User: The target is an ACT domain-containing protein from a Rhodospirillaceae bacterium: MSADFHRPQPSSGHNKPTTYDFVVYAEATPDVMPRVLDQFAKRSLVSTRWYSASVDGFAPQLQIDVRVSGVDEHQACHIARCLERLVHVQEVATARG

The starting antibody Fv is: VH: QVQLQQSGADLVRPGASVKLSCTASGFDITYKLMHWVKQRPEQGLEWIGRINTRNGETKYAPKFQDKATLTADTSSNTAYLQLSSLTSEDTAVYYCGRLFSEGSWGQGTTLTVSS VL: DIVMTQSQKLMSTSVGDRVSITCKASQIVNNYVAWYQQKPGQSPKPLIYLASRRLTGVPDRFTGSGSGTDFTLTINNVQSDDLADYFCLQFYKDPLTFGAGTKLELK

Co-folded model of the target and the binder:
Amino acid sequence: MSADFHRPQPSSGHNKPTTYDFVVYAEATPDVMPRVLDQFAKRSLVSTRWYSASVDGFAPQLQIDVRVSGVDEHQACHIARCLERLVHVQEVATARG
Amino acid sequence: QVQLQQSGADLVRPGASVKLSCTASGFDITYKLMHWVKQRPEQGLEWIGRINTRNGETKYAPKFQDKATLTADTSSNTAYLQLSSLTSEDTAVYYCGRLFSEGSWGQGTTLTVSS
Amino acid sequence: DIVMTQSQKLMSTSVGDRVSITCKASQIVNNYVAWYQQKPGQSPKPLIYLASRRLTGVPDRFTGSGSGTDFTLTINNVQSDDLADYFCLQFYKDPLTFGAGTKLELK
Repeated sequence: MSADFHRPQPSSGHNKPTTYDFVVYAEATPDVMPRVLDQFAKRSLVSTRWYSASVDGFAPQLQIDVRVSGVDEHQACHIARCLERLVHVQEVATARG
Repeated sequence: QVQLQQSGADLVRPGASVKLSCTASGFDITYKLMHWVKQRPEQGLEWIGRINTRNGETKYAPKFQDKATLTADTSSNTAYLQLSSLTSEDTAVYYCGRLFSEGSWGQGTTLTVSS
Repeated sequence: DIVMTQSQKLMSTSVGDRVSITCKASQIVNNYVAWYQQKPGQSPKPLIYLASRRLTGVPDRFTGSGSGTDFTLTINNVQSDDLADYFCLQFYKDPLTFGAGTKLELK
């Protein structure tokens, strides 16, 4: 589901609400995934997709993918910075979906 | 403003050791994986290794296992790369950082090893 | 170690062109590939991660594709600001390894 809450006519560019993917690389602890997802829930954002898996590679134990709609670039960057402050979160990448 | 500020250019003699620094501002390096990369014009980018700042665990590329030592001091928000037994092959620009995050890489430190 | 091969060291192009830069892994790396841009005198800047995901702030004319061993960075409608070195990176398995780079220059 990629439904976006309809707003009055979007004005410009990267500040109009759209879809963003967040990828979080974290140590695999029992509490990290709930804390990551809480960053979206407390903003009343429903993920249209989320997925997590253990990964091998540059050493993160857990990769957590979250897709949300209805945020603009400023909001996405702010959420990314909040995710980066979480305990056991090692790196956050954001991409426009 | 997220930044990684690296120590200034250094000129050192062969056989010496050097300790390069990488200080974060705008974010806390605690709980991060901090990576170090070497760049020479003919050799491109080479991954040296990473340090997990939570617990000090390190991983090194095999060719740097006996050359590089990564440490971090979370109280000063600084990661360090120590290079030992310097030779002309160690002349390079050294970058620190995270792979994908905002402000991911520092500005680089030029190290020149010259007799 | 996984070797990342960028077969073209130098590519000449014109503004407005479409350019494809390739990268081949010596082993399967699934989609754990990133692309970096480096302009003269600057540190590398990430453009693409997980083979095809464009990082926030990267222009839409940059696209990544591929999986397994063969990866491509495509720049549509090349601008003068895109003239730089481009590196692939695999982060599937330690040690992390970069391609040797492809320099993009104007004709």

Where does it sit?

Model: It covers the target's strands around Tyr25 and Glu91, the loop bearing Phe58, and nearby helix residues. HC and LC mark the antibody's heavy and light chains, each numbered sequentially. All structures here, and all judgments of whether binding rises, falls or holds, are computed rather than measured. Each variant is compared with the template, the best design so far.

User: What does LC Thr56Val do?

Model: It is predicted to improve binding and becomes the template. This CDR-L2 residue gives up threonine's side-chain hydrogen bonding to target Thr94, but keeps the backbone pairing and adds packing against target Tyr20 and Ala95. The spot seems to suit a methyl better than a hydroxyl.

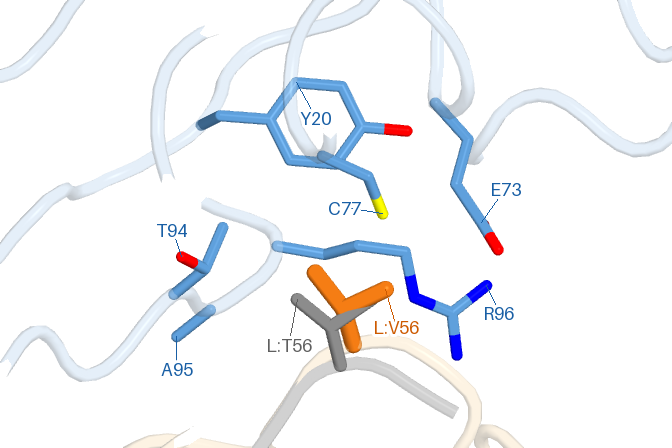
LC Thr56Val near target Tyr20, Thr94 and Ala95, with the old side chain gray, the new orange and target residues blue. Only one of the repeated predictions is pictured each time, with dashes for its possible hydrogen bonds; the text follows the consensus of the predictions, so the two can differ.

User: And HC Leu99Phe?

Model: Predicted binding is about unchanged, so the template stays. Both residues hydrogen-bond to target Glu91 through their CDR-H3 backbone, and the ring adds no contact.

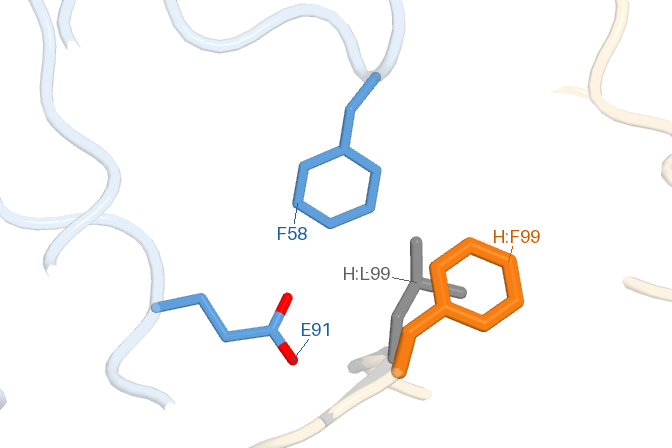
HC Leu99Phe with target Phe58 and Glu91.

User: What about HC Lys32Arg + HC Leu33Tyr + HC Phe100Leu?

Model: The set is predicted to impair binding greatly and is dropped. In CDR-H1, arginine adds a hydrogen bond to target Leu86's backbone, and tyrosine reaches target Ala59 and Pro60. In CDR-H3, position 100 trades packing against target Glu91 and Ala93 for Tyr25 and Phe58, while HC Ser101 loses its bond to target Glu84. That loop may be unsettled, but no mutation is isolated.

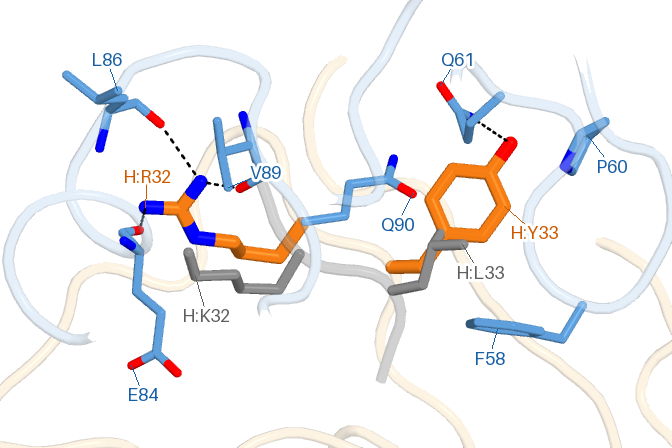
HC Lys32Arg and HC Leu33Tyr with target Pro60, Glu84, Leu86 and Gln90.

User: How does HC Gly103Ser + LC Tyr49Trp + LC Lys93Arg + LC Asp94Pro fare?

Model: This variant is predicted to improve binding, and all four mutations enter the template. The framework tryptophan leaves target Val23 to lie against and hydrogen-bond with target Tyr25. HC 103 makes no lasting contact, and LC 93 and 94 only graze the target's Gly57 loop. The credit belongs to the group.

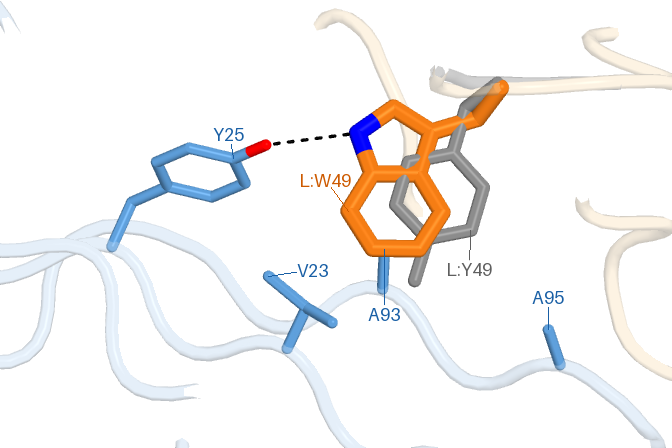
LC Tyr49Trp with target Val23, Tyr25 and Ala93.

User: And HC Thr53Ala + LC Trp49Tyr + LC Val56Thr?

Model: Together they are predicted to impair binding sharply, and the template stands. HC 53 stays clear of the target, LC 49 loses target Tyr25, and LC 56 loses target Tyr20 and Ala95. Valine's earlier gain makes its removal a plausible contributor.

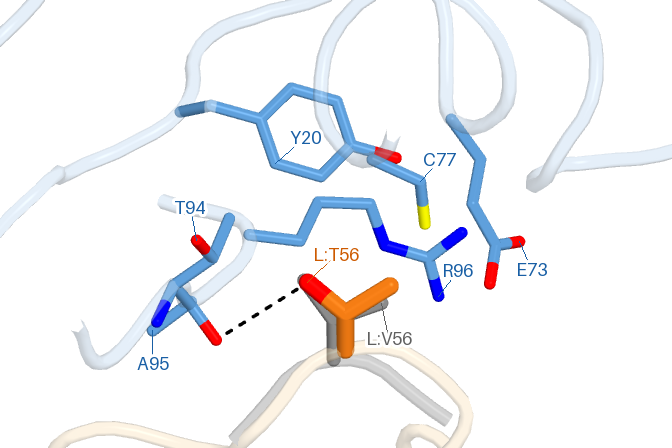
LC Val56Thr with target Tyr20, Thr94 and Ala95.

User: What comes of HC Tyr31Asp + LC Arg53Ile + LC Leu55Lys + LC Pro94Ile?

Model: They are predicted to impair binding severely and are discarded. The variant cannot be placed reliably, so its contacts are unknown. It removes a tyrosine resting against target Val87 and His88, an arginine paired with target Asp21 and Asp65, and a leucine beside target Ala93. Any of these could matter.

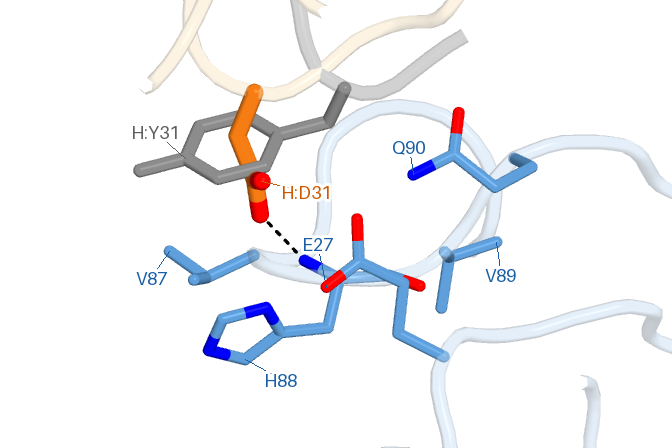
HC Tyr31Asp with target Val87 and His88.

User: What about LC Leu50Ile?

Model: It is predicted to impair binding, so leucine stays. In CDR-L2, leucine brushes target Tyr25 and Gln63, and isoleucine only Tyr25. Such faint contacts do not explain the loss.

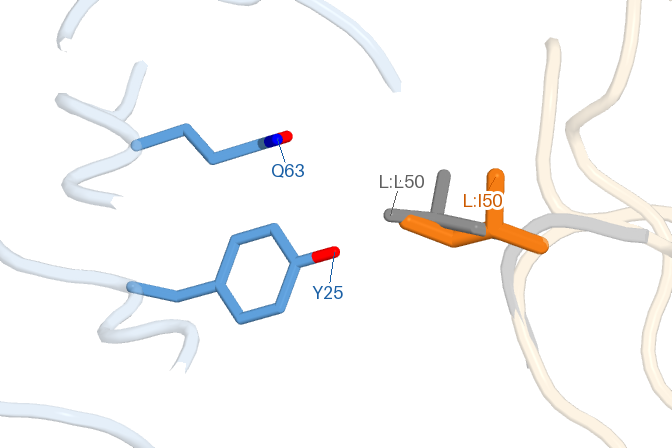
LC Leu50Ile with target Tyr25 and Gln63.

User: And HC Lys32Ser + HC Arg54Gly + LC Trp49Tyr + LC Val56Thr?

Model: This combination is predicted to impair binding heavily and is set aside. Serine lacks lysine's reach to the backbone of target Glu84 and Val89, and glycine loses the salt bridge to target Glu27. The LC reversions again give up target Tyr25, Tyr20 and Ala95. The blame cannot be divided.

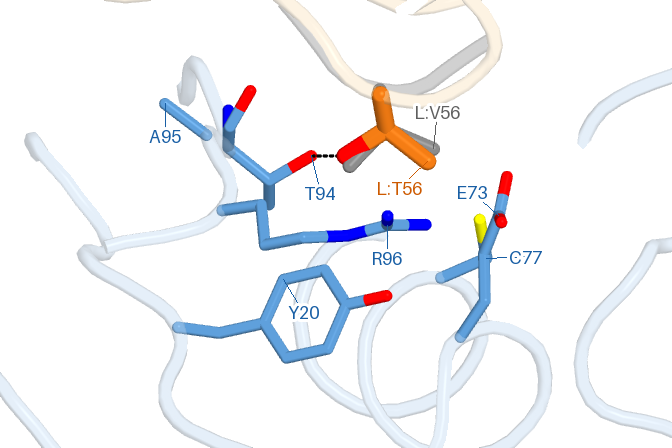
LC Val56Thr with target Tyr20, Glu73 and Thr94.

User: What does LC Trp49Tyr do alone?

Model: It is predicted to preserve binding, and the template keeps tryptophan. Here tyrosine also hydrogen-bonds to target Tyr25 and lies against it and Ala93. Either ring seems adequate, so tryptophan alone probably explains neither the earlier gain nor those losses.

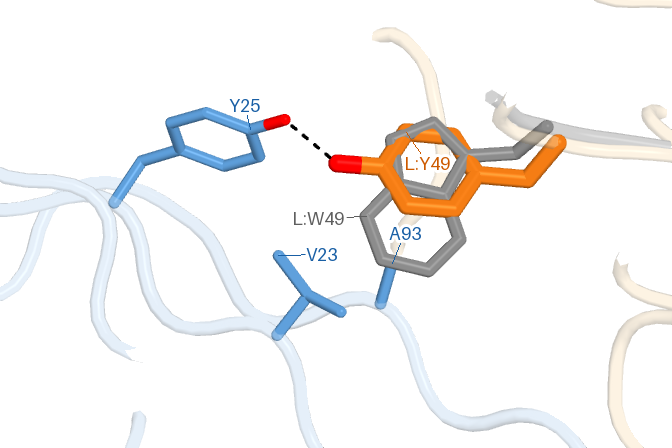
LC Trp49Tyr with target Val23, Tyr25 and Ala93.

User: How about HC Tyr31Phe?

Model: Modelled binding holds level, and tyrosine stays. Both CDR-H1 rings rest against target Val87 and His88, suggesting the hydroxyl is dispensable.

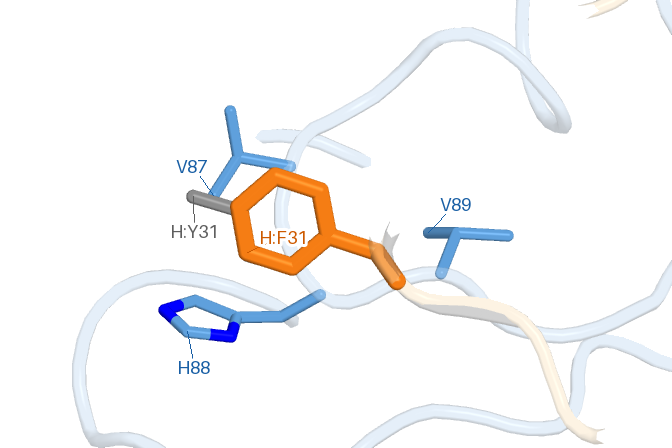
HC Tyr31Phe with target Val87 and His88.

User: And HC Arg54Asn?

Model: Predicted binding is much the same, so arginine remains. Its CDR-H2 salt bridge to target Glu27 becomes a hydrogen bond, and a neutral donor apparently suffices.

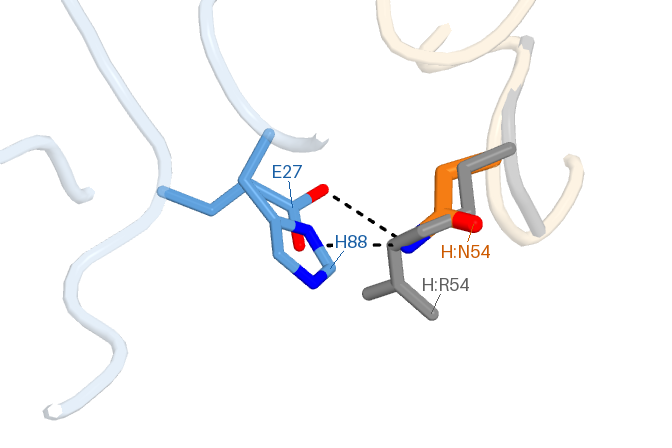
HC Arg54Asn with target Glu27 and His88.

User: What happens with HC Asp28Thr + HC Glu102Asn + LC Arg54Gln?

Model: The trio is predicted to improve binding and joins the template. LC 54 keeps its backbone pairing with target Arg96, and glutamine adds a hydrogen bond while removing a like charge. Neither HC position holds the target before or after, though shedding acids may help near its glutamates. Their separate effects are unknown.

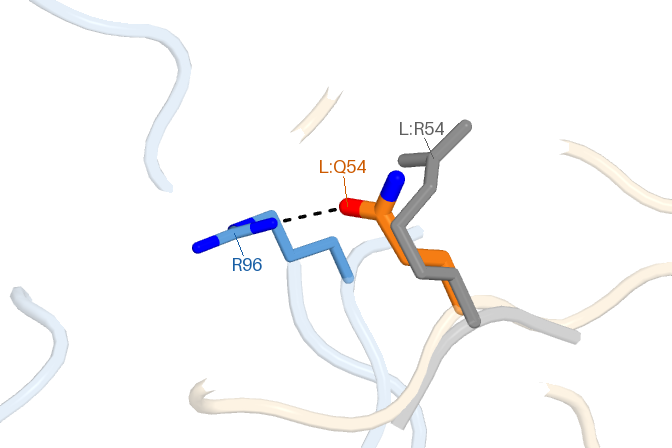
LC Arg54Gln with target Arg96.

User: And HC Leu33Asn?

Model: That is predicted to impair binding, and leucine is retained. Asparagine hydrogen-bonds to target Gln90 but no longer packs against target Phe58, and HC Arg50 loses its bond to that residue's backbone. Nonpolar cover for the ring seems worth more than the new bond.

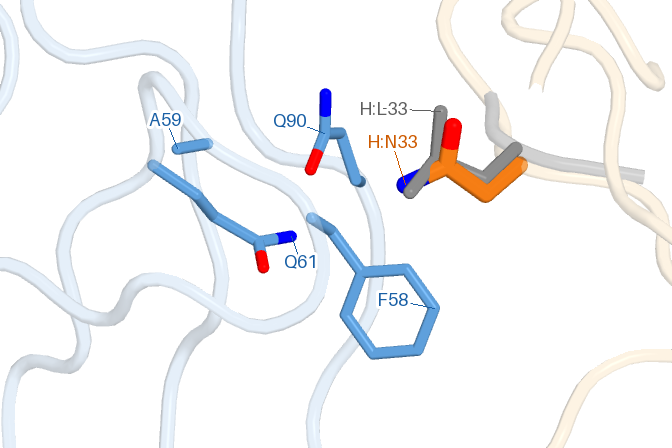
HC Leu33Asn with target Phe58 and Gln90.

User: What about LC Arg53Pro?

Model: Proline is predicted to impair binding and is left out. It merely skims target Ala95, forfeiting salt bridges to target Asp21 and Asp65, and LC Trp49 loses its bond to target Tyr25. The bridges probably outweigh repulsion from nearby target Arg49, though proline may also distort CDR-L2.

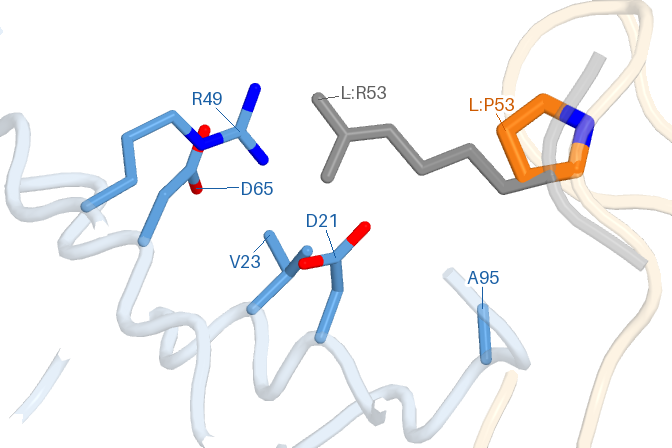
LC Arg53Pro with target Asp21, Arg49 and Asp65.

User: How does HC Leu99Gly fare?

Model: It is predicted to improve binding and is carried into the template. Both residues only brush target Glu91, but neighboring HC Ser101 gains a hydrogen bond to target Val92's backbone and contact with target Ala93. Since phenylalanine made no difference, bulk seems unneeded, and glycine may let CDR-H3 settle along the strand.

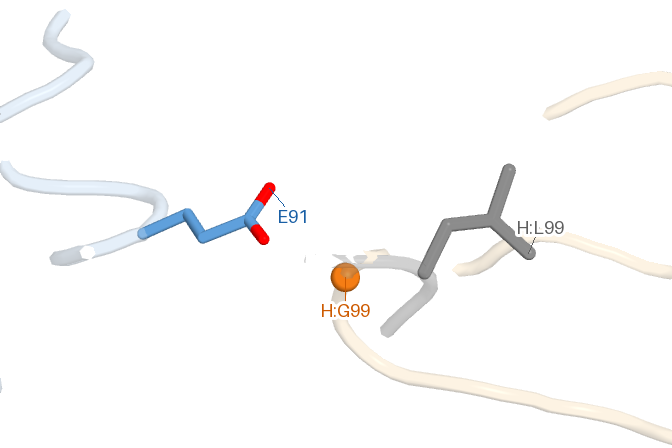
HC Leu99Gly with target Glu91.

User: And LC Leu96Asp?

Model: It is predicted to impair binding, so the template is unchanged. Target Phe58 loses contact with this CDR-L3 residue, and also with HC Leu33 and HC His35. A charge likely disrupts the pocket that both chains form around the ring.

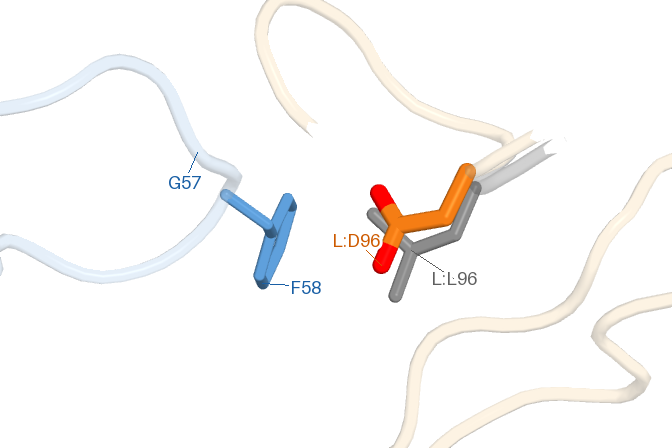
LC Leu96Asp with target Gly57 and Phe58.

User: What about HC Leu33Asp + HC Arg54Leu + LC Val56Gln + LC Arg93Ser?

Model: The set is predicted to impair binding greatly and is not kept. No dependable arrangement emerges, so the cause is uncertain. Polar residues replace the nonpolar ones beside target Phe58 and Tyr20, and leucine cannot hydrogen-bond to target Glu27.

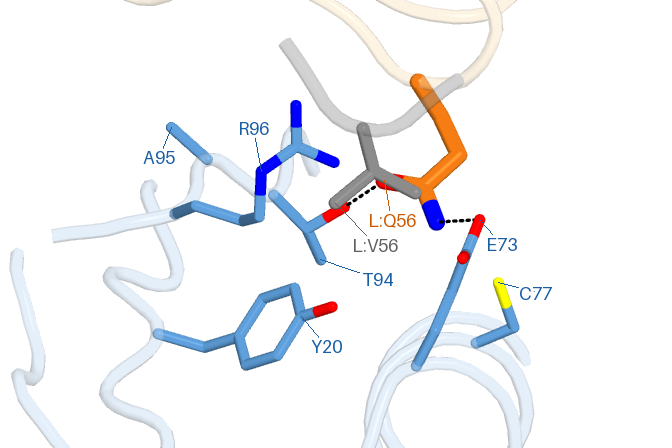
LC Val56Gln with target Tyr20, Thr94 and Ala95.

User: Which design is best overall?

Model: It is the template ending with HC Leu99Gly: VH: QVQLQQSGADLVRPGASVKLSCTASGFTITYKLMHWVKQRPEQGLEWIGRINTRNGETKYAPKFQDKATLTADTSSNTAYLQLSSLTSEDTAVYYCGRGFSNSSWGQGTTLTVSS VL: DIVMTQSQKLMSTSVGDRVSITCKASQIVNNYVAWYQQKPGQSPKPLIWLASRQLVGVPDRFTGSGSGTDFTLTINNVQSDDLADYFCLQFYRPPLTFGAGTKLELK

It carries HC Asp28Thr + Leu99Gly + Glu102Asn + Gly103Ser and LC Tyr49Trp + Arg54Gln + Thr56Val + Lys93Arg + Asp94Pro. It is predicted to bind far better than the start, with a confidently modelled interface.

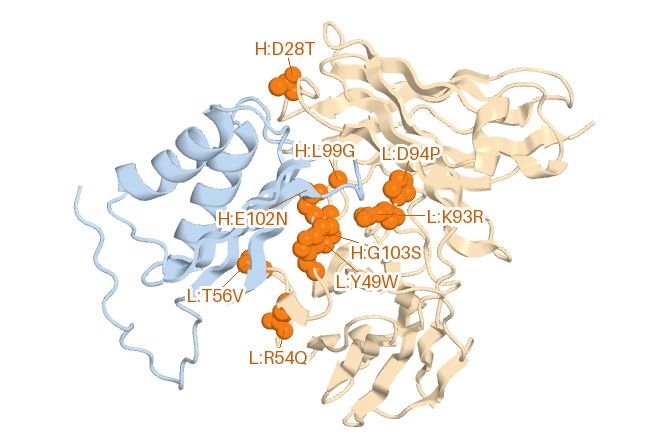
The final complex, target pale blue and binder pale orange, with side chains that differ from the start as orange spheres.

User: What does this target want from a binder?

Model: The predictions favor a nonpolar pocket for target Phe58, with leucines at HC 33 and LC 96, and valine at LC 56 against target Tyr20 and Ala95. They favor backbone hydrogen bonds along the target's Glu91 to Arg96 strand, with glycine at HC 99, plus arginine at LC 53 facing target Asp21 and Asp65.

There is latitude in the aromatic rings at HC 31 and LC 49 and in the donor at HC 54. HC Lys32 and HC Phe100 are sensible to keep, though neither is changed alone. The predictions argue against polar or charged residues around target Phe58, threonine at LC 56, proline at LC 53 and isoleucine at LC 50.